# Fitting a minibinder to ParE

The surface in question combines helices, strands and loops, with aromatic and aliphatic side chains lying among charged ones. It belongs to the plasmid stabilization system protein ParE from Methylophilus rhizosphaerae, and the design meant to cover it is a helical minibinder of 64 residues.

Target sequence: MQVIFTQGAIDDLSDLKQSLKPELWKTTKKELEDKLKFIEKNPLAQPVPLELQDINSDFRQGLTRYCRIIYEVVEDNIYIYLICNQARDLNAVFFRRMSQHKI

Starting binder: MSRERLSAALRLFLRASRFFAEGSSPEEALRRALASESAAPFREEIQEFLRENGPASFLEFLRR

Predicted structure:
Amino acid sequence: MQVIFTQGAIDDLSDLKQSLKPELWKTTKKELEDKLKFIEKNPLAQPVPLELQDINSDFRQGLTRYCRIIYEVVEDNIYIYLICNQARDLNAVFFRRMSQHKI
Amino acid sequence: MSRERLSAALRLFLRASRFFAEGSSPEEALRRALASESAAPFREEIQEFLRENGPASFLEFLRR
Repeated sequence: MQVIFTQGAIDDLSDLKQSLKPELWKTTKKELEDKLKFIEKNPLAQPVPLELQDINSDFRQGLTRYCRIIYEVVEDNIYIYLICNQARDLNAVFFRRMSQHKI
Repeated sequence: MSRERLSAALRLFLRASRFFAEGSSPEEALRRALASESAAPFREEIQEFLRENGPASFLEFLRR
């Protein structure tokens, strides 16, 4: 299994690093790394995110204390789509990104 | 905009992000995502959303 980050997920990590105090970023980064290792080894063990639940949902989420990782397993690849604050509604995150205003 | 339309647009965006990560151009990634079977029930709504919010903004976001 290969983990592939979309550009959106890369930007999400950069945004988290810039917005968090250094001590909190260090903890958050470690928790994200550990969760990503778990996802790589157990990609189908994680639940479908609530905002994307329907009969045909292909998406899964990993949770850390403060973050949500939204991903999908496609053949031998794991695509990491979004990394956002756990309290945020995915529709609201997406709407902000699509509106011509940056976060 | 309705919650159903916004959720459909989110699914489109995520699929286009995958195709872009696989090497498609932003325009091709959007085209492939719109053609996907999972987008078919919401294709008209998604296209209206892109019209209202500008496909250039969506394509630029994919490139970032």

Every verdict on binding rests on an assessment of predicted structures, so structures and outcomes alike are computed, not measured. Each round changes the current lead, the best design so far, and only changes that rank better are carried forward. Residues belong to the binder unless assigned to the target.

## Round 1: F49->Y

The starting design has no reliable placement on ParE, so the partners of F49, in helix 3, are unknown. What does adding a hydroxyl do?

Result: The change is predicted to be tolerated, with no gain. The placement stays uncertain.

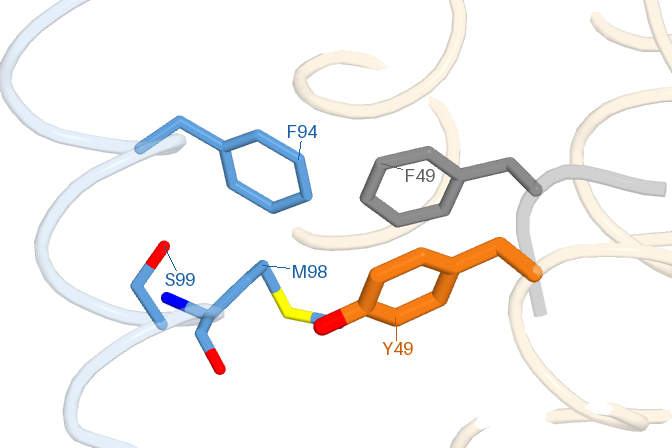
F49->Y, with the old side chain gray, the new one orange, and target F94, M98 and S99 blue. Throughout, dashed lines are the polar contacts of just the one model drawn; the text follows the consensus of the predictions, so the two can differ.

## Round 2: F13->H and A21->Y

Neither helix 1 position has known contacts. How do a more polar ring at 13 and a bulkier residue at 21 fare?

Result: The ranking is about the same, and there is still no dependable interface to interpret.

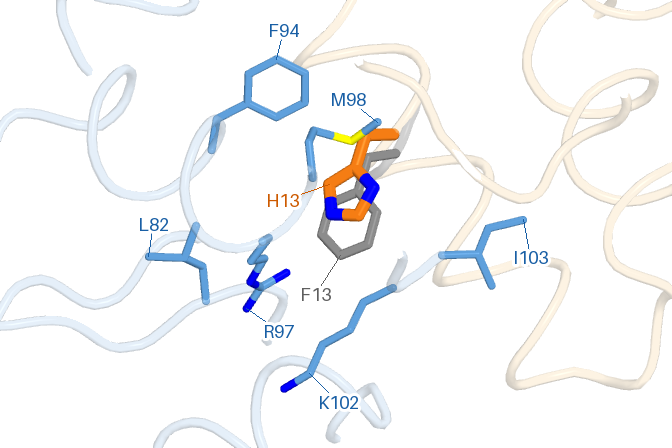
F13->H with target L82, F94, R97 and M98.

## Round 3: F13->H and R64->F

Again without contacts as a guide, what if histidine at 13 accompanies phenylalanine in place of the terminal arginine?

Result: This pair also ranks roughly level with the start, which remains the current lead.

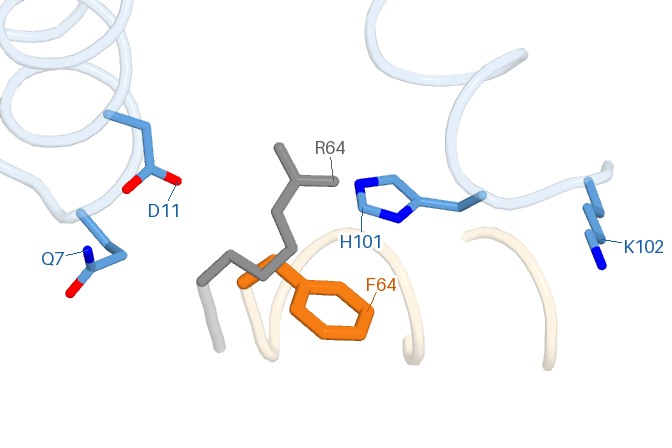
R64->F with target Q7, D11, H101 and K102.

## Round 4: F13->Y

Tyrosine keeps the six-membered ring of F13, whose partners are still unknown, and adds a hydroxyl. Does that matter?

Result: The design ranks far better and becomes the current lead. It now has a defined placement, with Y13 against target F94. A ring with a polar tip may suit the edge of this hydrophobic patch, though that contact alone does not explain so large a gain.

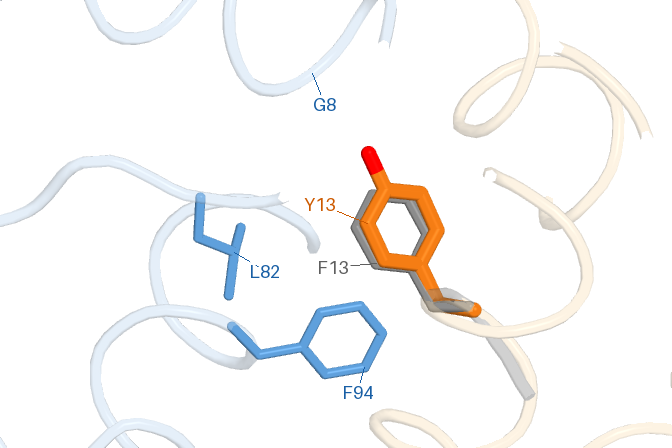
F13->Y with target G8, L82 and F94.

## Round 5: L10->M

L10, in helix 1, rests against target L90, N91 and F94. How does an unbranched methionine compare?

Result: It ranks worse. M10 keeps those partners and adds target L52, and Y13 gains a hydrogen bond to target R97. However, R11 loses its hydrogen bond to the target's E51 backbone, and R64 its salt bridge to target D15. The less flexible leucine may seat the helix better.

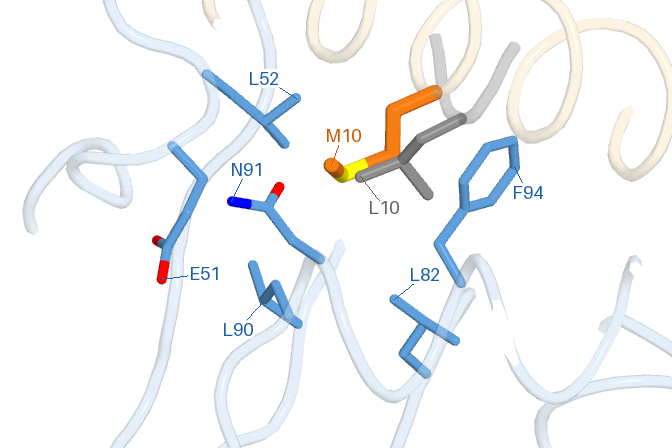
L10->M with target L52, L90, N91 and F94.

## Round 6: A9->G and S57->Q

A9, in helix 1, touches target F94, while S57, in helix 4, has no consistent partner. What follows from shortening one and lengthening the other?

Result: The pair is predicted to be advantageous, and both changes enter the current lead. G9 only grazes target F94, but Q57 hydrogen-bonds to the target backbone at M98 and H101 and meets target K102. F49 and N53 gain contacts with target F94 and M98, respectively. Glutamine's reach is a plausible cause, although neither change is tested alone.

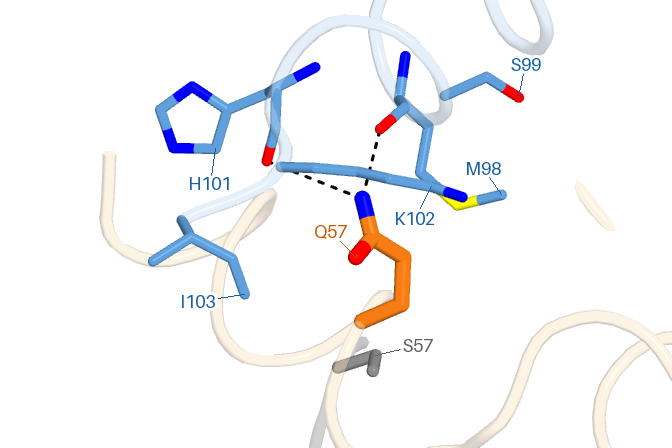
S57->Q with target M98, H101 and K102.

## Round 7: L14->Y and F61->P

L14, in helix 1, sits among target L52, F59, Y81 and L82. F61, in helix 4, lies against target F94, R97, M98 and H101. What do tyrosine and proline do here?

Result: The design ranks far worse and loses its defined placement. Tyrosine may crowd the leucine's site, proline may disrupt helix 4, or both.

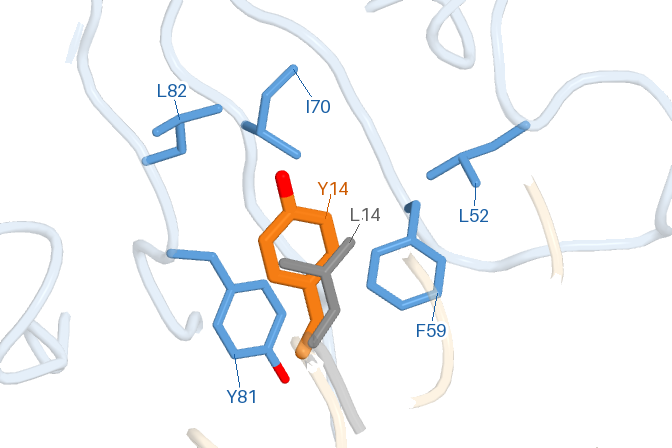
L14->Y with target L52, F59, Y81 and L82.

## Round 8: F61->G

What happens when the only change removes the F61 side chain from its place against target F94, R97, M98 and H101?

Result: Removal is predicted to be damaging. G61 scarcely reaches target H101, and N53 loses contact with target M98. Glycine probably leaves nonpolar surface uncovered and makes the helix less stable.

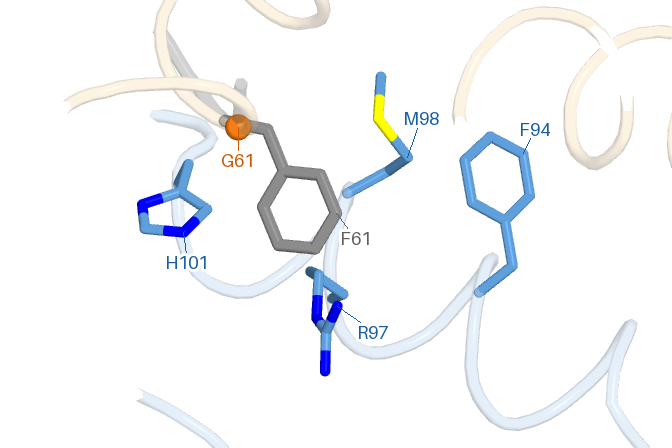
F61->G with target F94, R97, M98 and H101.

## Round 9: R15->P and N53->S

R15, in helix 1, forms salt bridges with target D58 and E72, and N53, in helix 3, touches target M98. How do proline and serine compare?

Result: Together they rank far worse, and the binder can no longer be placed reliably. Proline removes both a charge and a backbone hydrogen-bond donor, making it the likelier cause, but serine may contribute.

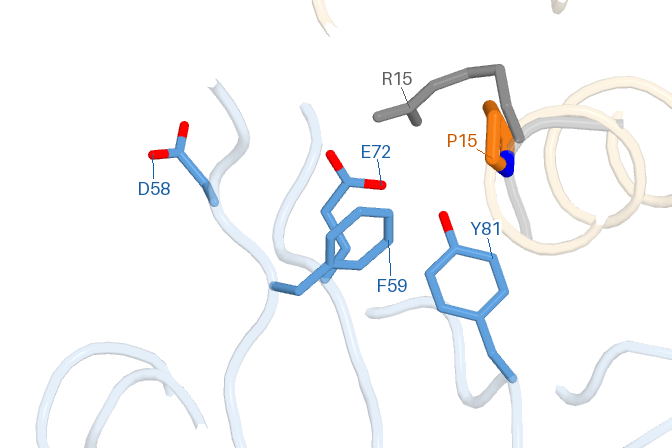
R15->P with target D58, F59, E72 and Y81.

## Round 10: R3->N and R64->E

R3, in helix 1, pairs with target D89. R64, in the terminal loop, touches target G8, D11 and H101 and forms salt bridges with target D11 and D12, close to the target's positive R97. What does replacing both arginines do?

Result: The variant ranks worse. N3 has no lasting partner, and E64 makes only a backbone hydrogen bond to target Q7. A poorer match to the acidic surroundings at either end could be responsible.

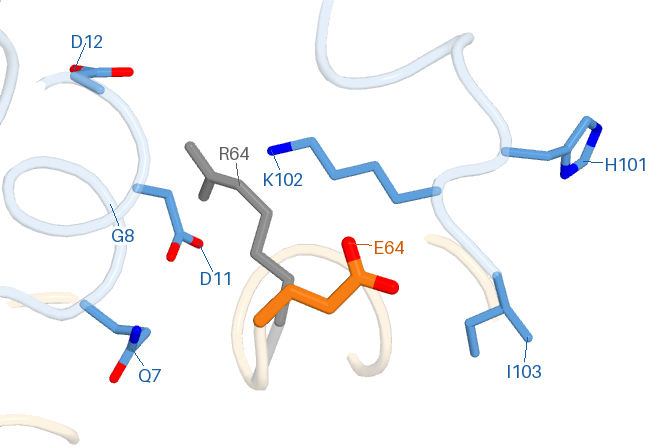
R64->E with target Q7, D11, D12 and H101.

## Round 11: E22->P

E22, in helix 1, leans on target Y79 and hydrogen-bonds to it. What is the effect of proline here?

Result: It is predicted to be severely damaging, leaving no trustworthy placement. Proline cannot reproduce glutamate's side-chain hydrogen bonding and may also distort the helix.

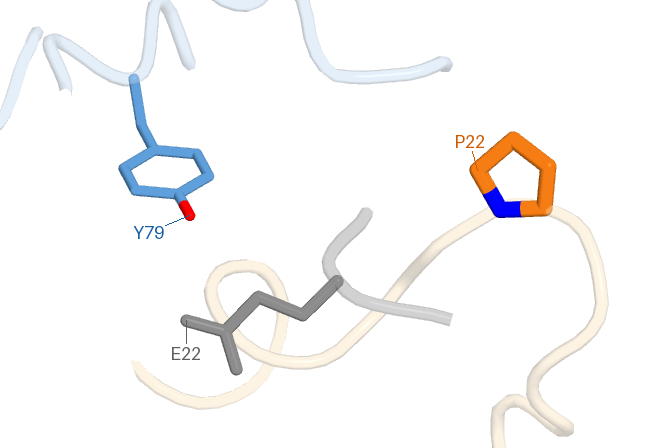
E22->P with target Y79, the variant superimposed on the earlier design's pose.

## Round 12: L10->S and L14->V

In the current lead, L10 touches target L52, L90, N91 and F94, and L14 touches target L52, F59, Y81 and L82. How does helix 1 fare with smaller residues at both?

Result: The ranking is far worse, and the binder shifts. S10 hydrogen-bonds to target N91 and touches target F94, while V14 meets target F59, Y81 and F94. Neither reaches the target's leucines, suggesting that a new hydrogen bond does not repay the lost hydrophobic burial.

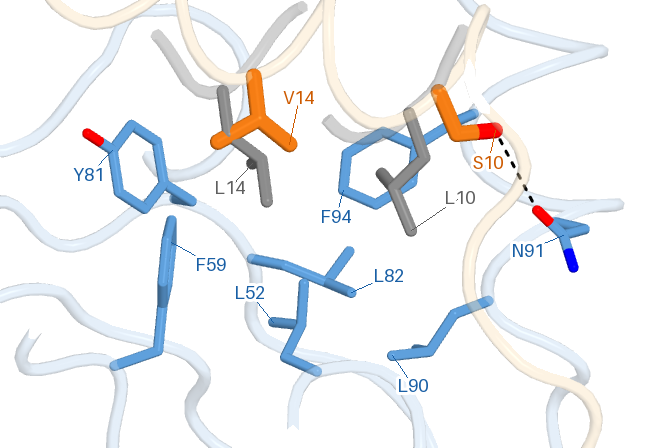
L10->S and L14->V with target L52, F59, Y81, L82, N91 and F94.

## Round 13: F58->L

F58, in helix 4, only brushes target M98. What comes of exchanging its ring for leucine?

Result: The design ranks far worse. L58 does settle against target M98, but F49 and N53 lose that residue, and L10 loses target N91. The phenylalanine may support the binder's own core, positioning other side chains for the interface.

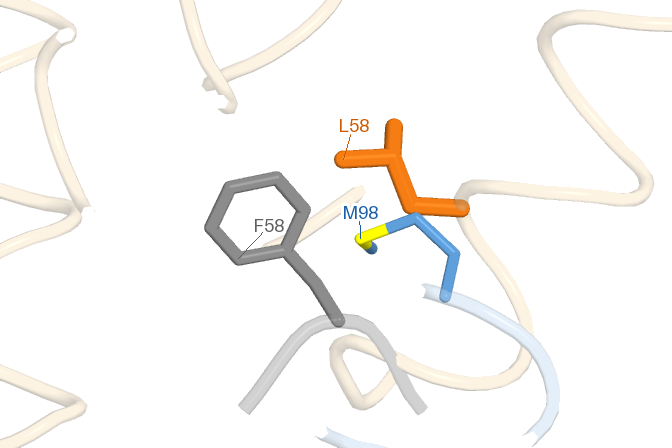
F58->L with target M98, the old binder superimposed on the new pose.

## Round 14: L62->K and R64->A

L62, in helix 4, makes glancing contact with target Q7, while R64 engages target G8, D11, D12 and H101. What if 62 gains a charge and 64 loses one?

Result: The combination is predicted to be highly damaging. K62 only skims target Q7, and A64 target Q7 and I10. Farther away, L10 loses target N91 and L14 loses target L52. Lysine may disturb the binder's packing while alanine gives up terminal contacts, but their shares cannot be separated.

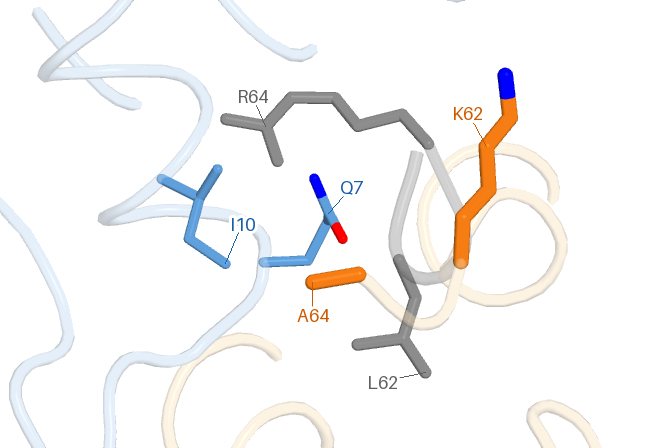
L62->K and R64->A with target Q7 and I10, the old binder overlaid on the new pose.

## Round 15: R11->E

R11, in helix 1, lies along target L52 and forms a salt bridge with target D54. What does reversing its charge do?

Result: The reversal ranks far worse, with no dependable placement. Repulsion from the target's acidic loop around E51 and D54 is a likely reason.

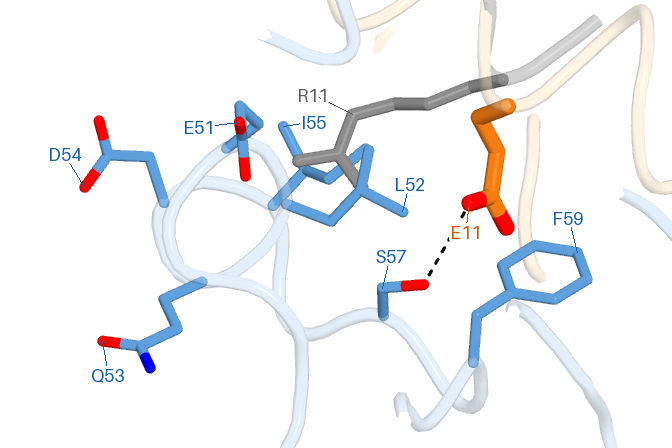
R11->E with target E51, L52 and D54.

## Round 16: R11->E and F49->M

F49, in helix 3, touches target F94 and M98. What if methionine replaces it while R11, the partner of target L52 and D54, again becomes glutamate?

Result: This design also ranks far worse than the current lead. The binder moves, putting E11 against target I55 and F59 and near the negative target D58, while M49 has no consistent contact. The charge reversal is very damaging by itself, so methionine's effect is unclear.

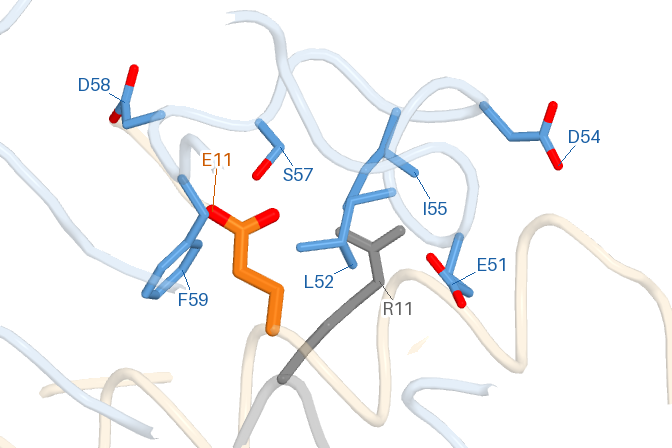
R11->E with target D54, I55, D58 and F59.

## Round 17: R64->K

R64 touches target G8 and H101 and pairs with target D11 and D12. How does lysine, with the same charge, compare?

Result: Lysine ranks worse. K64 touches only target H101, and Q57 loses its hydrogen bond to that residue's backbone. Arginine's reach and broad guanidinium group may matter beyond charge alone.

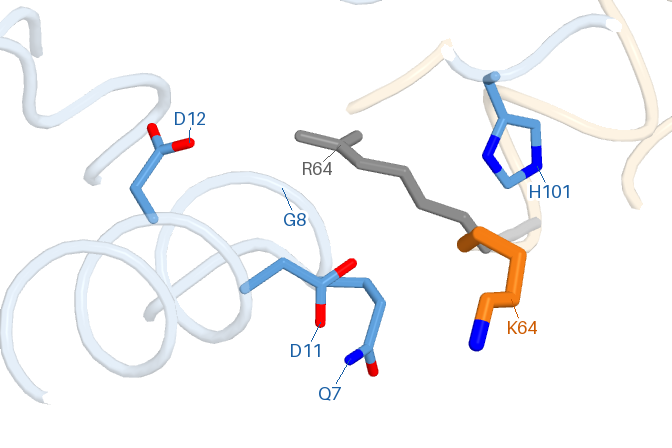
R64->K with target G8, D11, D12 and H101.

## Round 18: F61->V

F61 spans target F94, R97, M98 and H101. What does a small, branched hydrophobic residue do at this helix 4 position?

Result: Valine is predicted to be advantageous and joins the current lead. V61 keeps target R97 and M98, L6 regains target F94, and Y13 hydrogen-bonds to target R97. R64 trades its salt bridges for a backbone hydrogen bond to target Q7, so those bridges appear dispensable here. Valine may let its neighbours settle while preserving packing that glycine cannot supply.

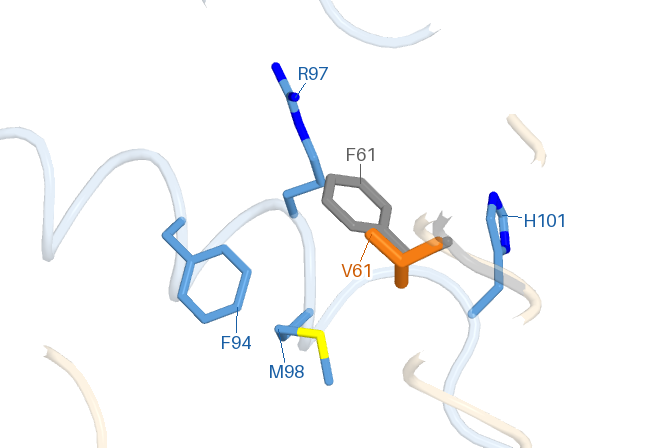
F61->V with target F94, R97, M98 and H101.

## The design with A9->G, F13->Y, S57->Q and F61->V

The best design overall comes from round 18. It ranks far better than the start and has a confidently predicted interface.

Final binder: MSRERLSAGLRLYLRASRFFAEGSSPEEALRRALASESAAPFREEIQEFLRENGPAQFLEVLRR

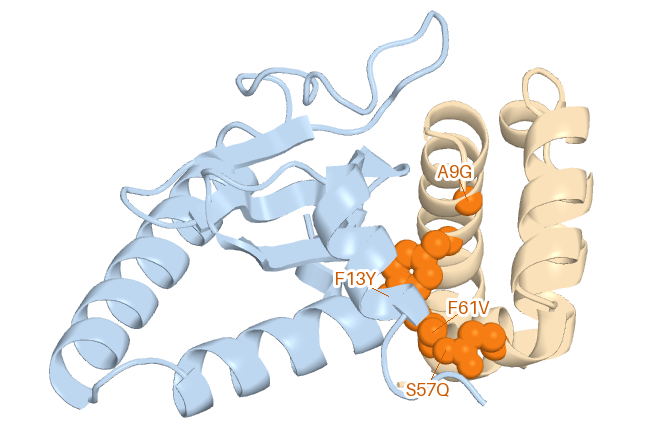
The final complex, with the target pale blue, the binder pale orange and the side chains that differ from the start as orange spheres.

## What ParE wants from a binder

The predictions favor a hydrophobic face on helix 1, with leucine at 10 against target L52, L90 and F94, and leucine at 14 against target L52, F59, Y81 and L82. Tyrosine at 13 offers a ring to target F94 and a hydrogen bond to target R97. Around this face, R3, R11, R15 and R18 complement the target's acidic D89, D54 and E72, and E22 hydrogen-bonds to target Y79.

A second patch centres on target M98, which meets F49, N53, Q57 and V61. Here the predictions favor a compact hydrophobic residue at 61 and a supporting phenylalanine at 58. Glutamine at 57, tested only alongside glycine at 9, reaches the target backbone. At the terminus, arginine is preferred to lysine.

The predictions disfavor negative charge at 11, methionine at 10, leucine at 58, glycine at 61, and shrinking L10 and L14 together. Every variant that puts proline into a helix ranks far worse.